# A nanobody against a Clan AA aspartic protease

The target is a Clan AA aspartic protease from Methanomicrobia.

Target sequence: MIEGFVNDGLEPMVELELITEGETEKIFAVVDTGFNGHLCLAENQIDKMDLTYVGTDLFELGNGEVVENDVFSGRIIFDERECDVLTIISTSPDVLIGTSLLKTKTFLVDFVDRKVRIKDKEARQ

Starting nanobody, numbered sequentially along the chain: QVQLQESGGGLVQAGGSLRLSCAASGNIDSIILTGWYRQAPGKEREFVAGILGGGTFYADSVKGRFTISRDNAKNTVYLQMNSLKPEDTAVYYCAALDDDELRWYWGQGTQVTVSS

The predicted pose of the binder on its target:
Amino acid sequence: MIEGFVNDGLEPMVELELITEGETEKIFAVVDTGFNGHLCLAENQIDKMDLTYVGTDLFELGNGEVVENDVFSGRIIFDERECDVLTIISTSPDVLIGTSLLKTKTFLVDFVDRKVRIKDKEARQ
Amino acid sequence: QVQLQESGGGLVQAGGSLRLSCAASGNIDSIILTGWYRQAPGKEREFVAGILGGGTFYADSVKGRFTISRDNAKNTVYLQMNSLKPEDTAVYYCAALDDDELRWYWGQGTQVTVSS
Repeated sequence: MIEGFVNDGLEPMVELELITEGETEKIFAVVDTGFNGHLCLAENQIDKMDLTYVGTDLFELGNGEVVENDVFSGRIIFDERECDVLTIISTSPDVLIGTSLLKTKTFLVDFVDRKVRIKDKEARQ
Repeated sequence: QVQLQESGGGLVQAGGSLRLSCAASGNIDSIILTGWYRQAPGKEREFVAGILGGGTFYADSVKGRFTISRDNAKNTVYLQMNSLKPEDTAVYYCAALDDDELRWYWGQGTQVTVSS
């Protein structure tokens, strides 16, 4: 289970660990349900993760233009588990977690208490 | 689980051609990327070519010489290697990323040797 918080901008925040050269670094990321990928790194975070180029993907912008964005493979610790993920790199200062990391989990946001929880669906045995 | 089986490697003279195959089996419905990587002795493994979403992608060192393709009916990804150079000598690995398990699966590799 991951516990996080809602920041002053009303964004759900969680911690994850980026892996580089066998070492880890903890960072905060915004959980963005509008992003369908695994991870979007900020440019200033790229040195904190061992990245391997794995291709390019096409994205459609809001104006209908199609742009090519480089895709990298890297490794994180998420919910106490080492995961192989795909990431893009953005000029935004925010690191994003997308819905592809959440597809087997429940994501709960309490805007009153400013709490976030991400956990596996409990089996009700 | 995903199983990947490479085939088609061998010895070829410079300027020759080879076609590698990667057959995928098992729980393949959640594979989001299939690609080819290579490792020469004493070097790190490097990306060669991949299929991600609807697009194909190549390392600069092979662009224009290598072509990656997929046969949907056979769940097989191919690497057509033309105009081979001695620098292309390596073990070639097929790899696939499973989006449900968030892990890479790798084949055992196939040797490609390009003699001058």

All structures and effects on binding described here come from computational prediction, and none from a laboratory measurement.

## CDR3 along the target's Asp84 strand

The first design mutates the nanobody's Leu102 to Gly, in CDR3, and predicted binding is far weaker. The leucine rests against the target's His38, Cys83 and Leu101, while its backbone hydrogen-bonds to the backbone of target Asp84. With glycine, the nanobody cannot be placed reliably on the target. Losing the side chain probably removes a hydrophobic anchor and also loosens the backbone that pairs with the strand. The starting design remains the incumbent.

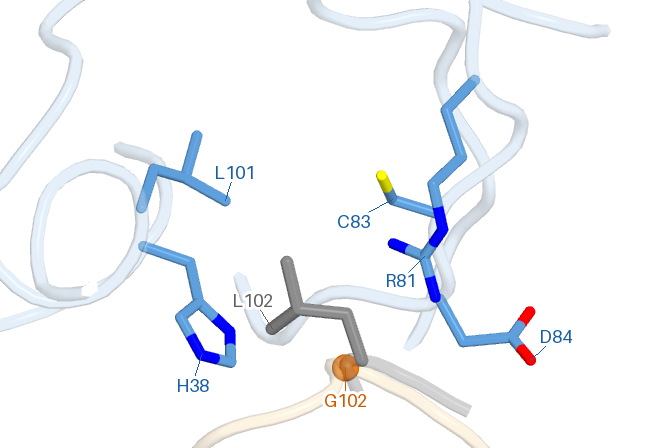
Leu102 to Gly, laid onto the earlier pose, with the old side chain gray, the new residue orange and target His38, Cys83, Asp84 and Leu101 blue. These views use one predicted model apiece and draw its polar contacts as dashes; only those that persist from model to model count as bonds in the text.

Next door in CDR3, Glu101 to Gly is disfavored by the calculation. The glutamate uses its backbone to hydrogen-bond with target Arg81, whereas the glycine makes no consistent contact. Glycine could in principle form the same bond, so the likely cost is flexibility: a side chain can matter simply by restricting the shapes its backbone adopts. Glu101 stays.

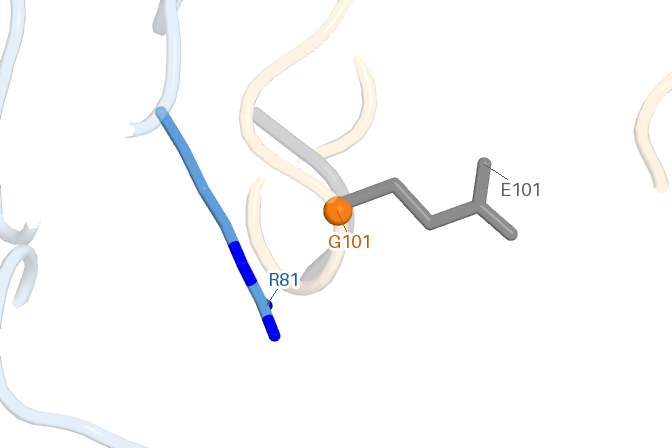
Glu101 to Gly, shown with target Arg81.

Mutating Leu97 to Phe, also in CDR3, gives stronger predicted binding. The leucine lies against target Asp84 and Leu86; the phenylalanine keeps both and reaches target His38 as well. In this setting the larger ring may cover the patch between strand and loop more fully. This design becomes the incumbent.

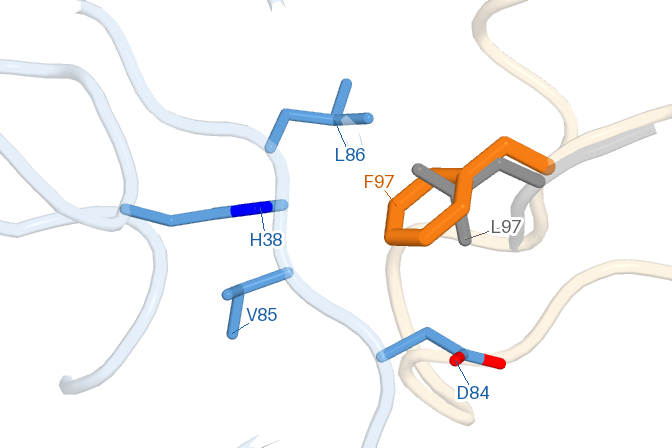
Leu97 to Phe, beside target His38, Asp84, Val85 and Leu86.

At the same position, Phe97 to Glu is expected to hurt badly. Where the ring meets target His38, Asp84 and Leu86, the glutamate design yields no trustworthy bound arrangement to inspect. A carboxylate in the ring's place would face a nonpolar leucine and another acid, plausibly paying for both lost hydration and charge repulsion. The incumbent keeps Phe97.

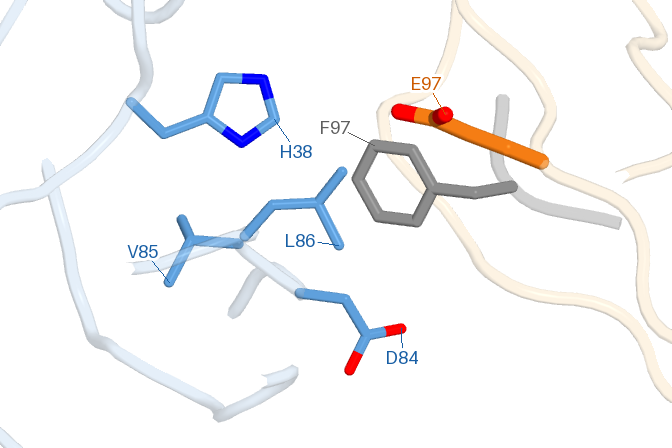
Phe97 to Glu, superimposed on the earlier pose, with target His38, Asp84, Val85 and Leu86.

## CDR2 beside the target's Thr56 strand

In CDR2, Phe57 to Thr is favored by the calculation. In the incumbent, the phenylalanine leans only on target Thr56. The threonine fits against target Tyr53 and Gly55 and hydrogen-bonds to both the backbone and the side chain of Thr56. This stretch of strand offers polar groups that a phenyl ring cannot satisfy, which may be why a short side chain with a hydroxyl suits it better. Thr57 is carried forward.

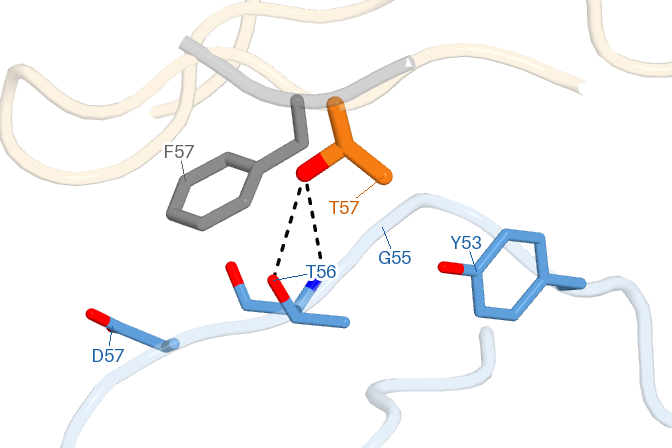
Phe57 to Thr, alongside target Tyr53, Gly55, Thr56 and Asp57.

## CDR3 between the target's His38 and Lys103

Changing Asp100 to Trp in CDR3 leaves predicted binding about the same. The aspartate forms a salt bridge with target Lys103, which sits in a helix; the tryptophan instead lies against that lysine and target Thr104. The new surface contact may compensate for the lost charge pair, or neither may contribute much. Asp100 is retained.

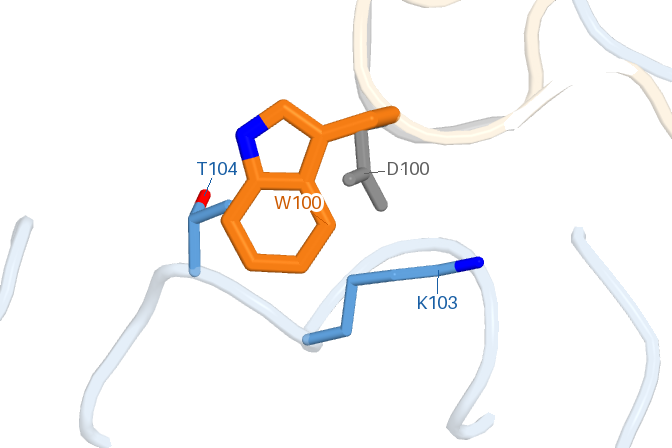
Asp100 to Trp, near target Lys103 and Thr104.

The calculation is likewise indifferent to Arg103 to Leu in the nanobody's CDR3. Both side chains only graze target Asp84. An arginine near an aspartate might look important, but these two form no salt bridge, so there seems little to lose. The incumbent stands.

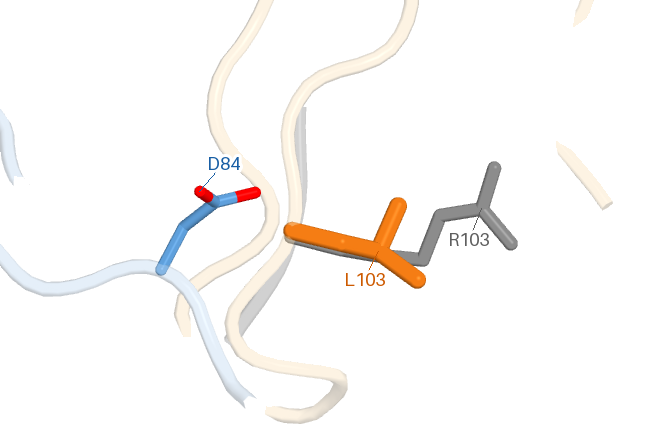
The nanobody's Arg103 to Leu, with target Asp84.

Leu102 to Tyr, in the same loop, makes no appreciable difference to predicted binding. In the current incumbent the leucine contacts target Cys83 and pairs its backbone with target Asp84. Tyrosine preserves both interactions, touches target Leu101 and hydrogen-bonds to the backbone of target Ser100. Nearby, the nanobody's Phe97 picks up target Val85, and its Asp99 gains a backbone hydrogen bond to target Lys103. There is evidently room for a ring, although the added contacts bring no net predicted gain. Leucine stays.

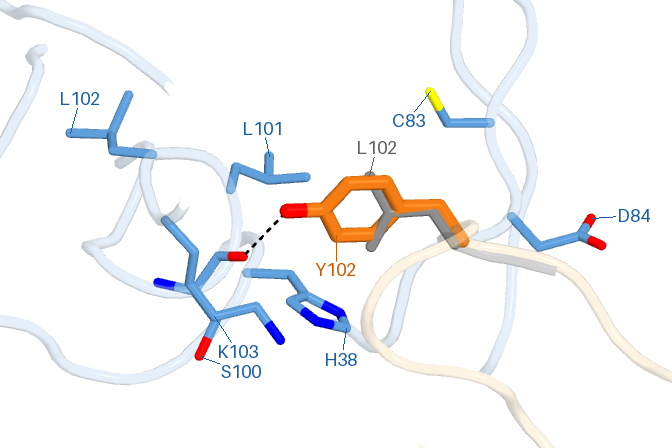
The nanobody's Leu102 to Tyr, among target His38, Cys83, Asp84, Ser100 and Leu101.

With Leu102 to Asp, predicted binding is weaker. The backbone pairing with target Asp84 survives, but the side chain trades its contact with target Cys83 for a hydrogen bond to target His38. The nanobody's Phe97 and Asp99 gain the same contacts as in the tyrosine design, while its Asp100 loses the salt bridge to target Lys103. One hydrogen bond is probably poor compensation for bringing a charge into a partly nonpolar site, and the mutation is dropped.

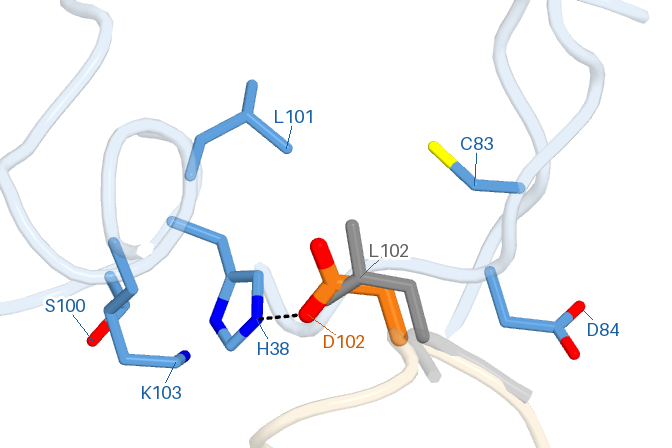
Leu102 to Asp, with target His38, Cys83, Asp84 and Lys103.

The calculation also disfavors Leu102 to Arg. Arginine retains the leucine's backbone bond and Cys83 contact and extends across target His38 and Leu101, but its positive charge comes close to target Arg81. Repulsion there is a reasonable explanation. Taken together, the variants suggest that this position needs a sizeable, uncharged side chain, and the incumbent keeps its leucine.

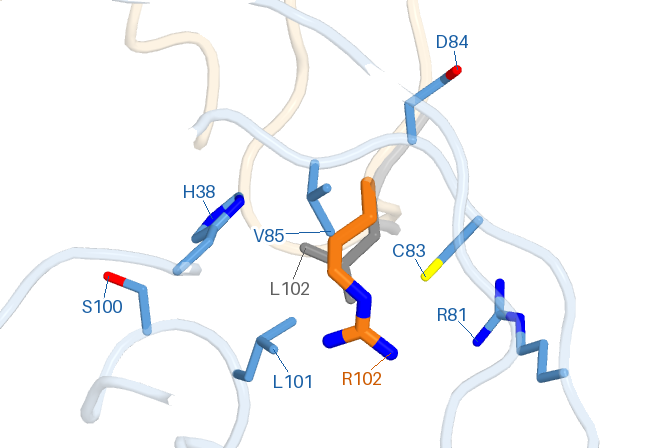
Leu102 to Arg, among target His38, Arg81, Cys83, Asp84 and Leu101.

Earlier in CDR3, Phe97 to Lys makes predicted binding far weaker. The ring sits against target His38, Asp84 and Leu86, whereas lysine merely brushes the first two and loses Leu86. No salt bridge to Asp84 appears. Since both charges fare so poorly here, the patch seems to call for nonpolar contact despite the aspartate within it. Phe97 remains.

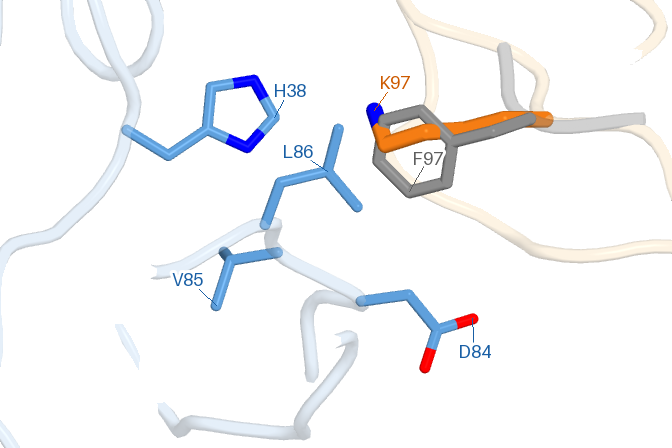
Phe97 to Lys, shown with target His38, Asp84, Val85 and Leu86.

Asp99 to Glu, which lengthens a CDR3 side chain by one methylene, is expected to hurt. The aspartate both hydrogen-bonds to target His38 and forms a salt bridge with target Lys103. Glutamate holds the salt bridge but loses the histidine, and a new contact between the nanobody's Phe97 and target Val85 does not make up the difference. With the charge unchanged, the likely problem is reach: the longer side chain no longer lines up with His38. Asp99 is kept.

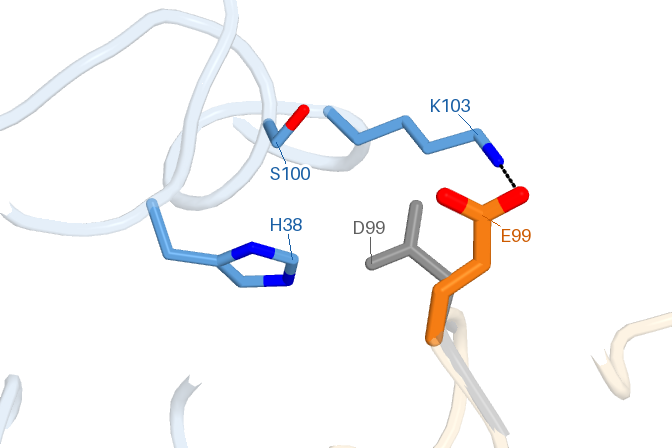
Asp99 to Glu, near target His38, Ser100 and Lys103.

## CDR1 and CDR2 over the target's Val54 strand

In CDR1, Leu33 to Ala is expected to help. The leucine presses on target Val54, which the alanine scarcely reaches. Meanwhile, the nanobody's framework residue Tyr37 gains contact with target Thr52 and a hydrogen bond to the backbone of target Tyr53. Trimming the side chain may let the framework settle against the strand, so that the benefit arises away from the mutated residue. This design is the new incumbent.

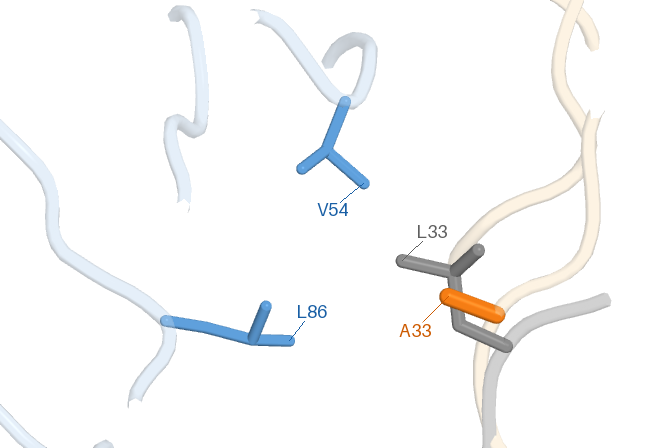
Leu33 to Ala, with target Val54 and Leu86.

Gly53 to Asp, in CDR2, is neither favored nor disfavored by the calculation. Either residue makes only glancing contact with target Asp57. Elsewhere, the nanobody's Ile32 meets target Leu86 and its Leu52 meets target Val54 and Gly55, without net effect. The position appears peripheral enough to tolerate an acid near another acid. The glycine stays.

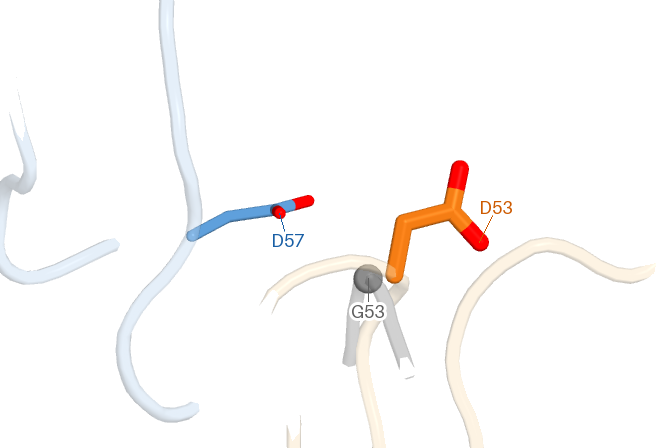
The nanobody's Gly53 to Asp, beside target Asp57.

## CDR3 around the target's His38

Returning Phe97 to Leu leaves predicted binding essentially unchanged. Leucine keeps target Asp84 and Leu86 and gives up His38, while the nanobody's Ile32 gains contact with target Leu86. Phenylalanine was favored in the earlier comparison, but the incumbent has since acquired Thr57 and Ala33. Its advantage may therefore depend on the rest of the interface, though the contacts do not settle why. Phe97 is retained.

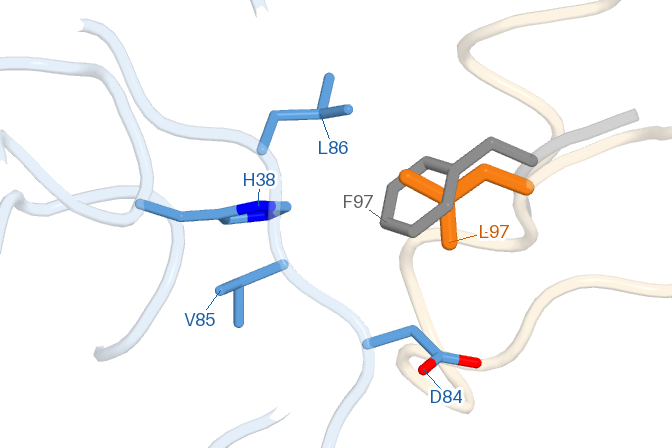
Phe97 to Leu, against target His38, Asp84, Val85 and Leu86.

Asp99 to Ser is expected neither to help nor to hurt. Serine preserves the hydrogen bond to target His38 and forfeits the salt bridge to target Lys103; the nanobody's Phe97 and Leu102 also gain contacts with target Val85 and Leu101, respectively. This complements the glutamate design, which keeps the salt bridge, loses the hydrogen bond and is disfavored. The pair suggests that reaching His38 matters more here than carrying a charge. The incumbent is unchanged.

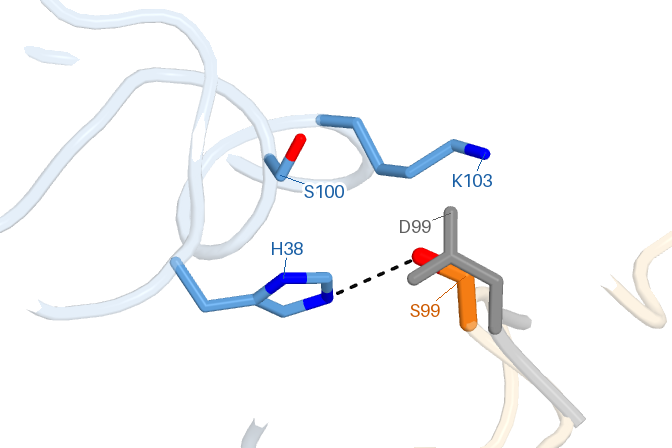
Asp99 to Ser, with target His38, Ser100 and Lys103.

## The interface as a whole

The best design overall carries Leu33 to Ala, Phe57 to Thr and Leu97 to Phe. Its predicted binding is far stronger than that of the starting nanobody, and its interface is modelled with confidence.

Final nanobody: QVQLQESGGGLVQAGGSLRLSCAASGNIDSIIATGWYRQAPGKEREFVAGILGGGTTYADSVKGRFTISRDNAKNTVYLQMNSLKPEDTAVYYCAAFDDDELRWYWGQGTQVTVSS

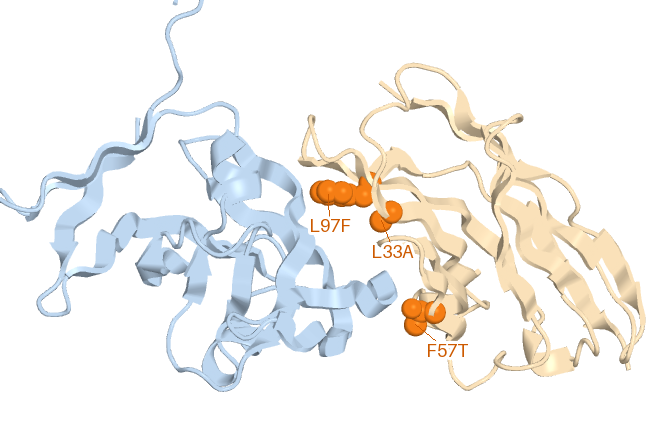
The final complex, with the target pale blue, the nanobody pale orange and the side chains that differ from the start as orange spheres.

The predictions favor a CDR3 that pairs its backbone with target Asp84 and covers the surrounding surface with substantial, uncharged side chains: Phe or Leu at nanobody position 97, and Leu or Tyr at 102. At 99 they favor a short hydrogen-bonding residue, Asp or Ser, that meets target His38. Either salt bridge to target Lys103 appears individually replaceable, and nanobody positions 53, 100 and 103 tolerate the substitutions tried.

Along the target strand from Thr52 to Asp57, the predictions favor small side chains at two nanobody positions: Thr at 57, to hydrogen-bond with target Thr56, and Ala at 33, which seems to let framework Tyr37 engage. The nanobody's Phe47, Leu52 and Trp104 complete the modelled interface, with the tryptophan spanning target Val54, Ser73 and Asp84, although no mutation tests their importance.

What the predictions disfavor in the nanobody is a charge of either sign at 97 or 102, glycine at 101 or 102, and the longer acid at 99. The largest expected losses come from putting a charge at 97 or removing the side chain at 102.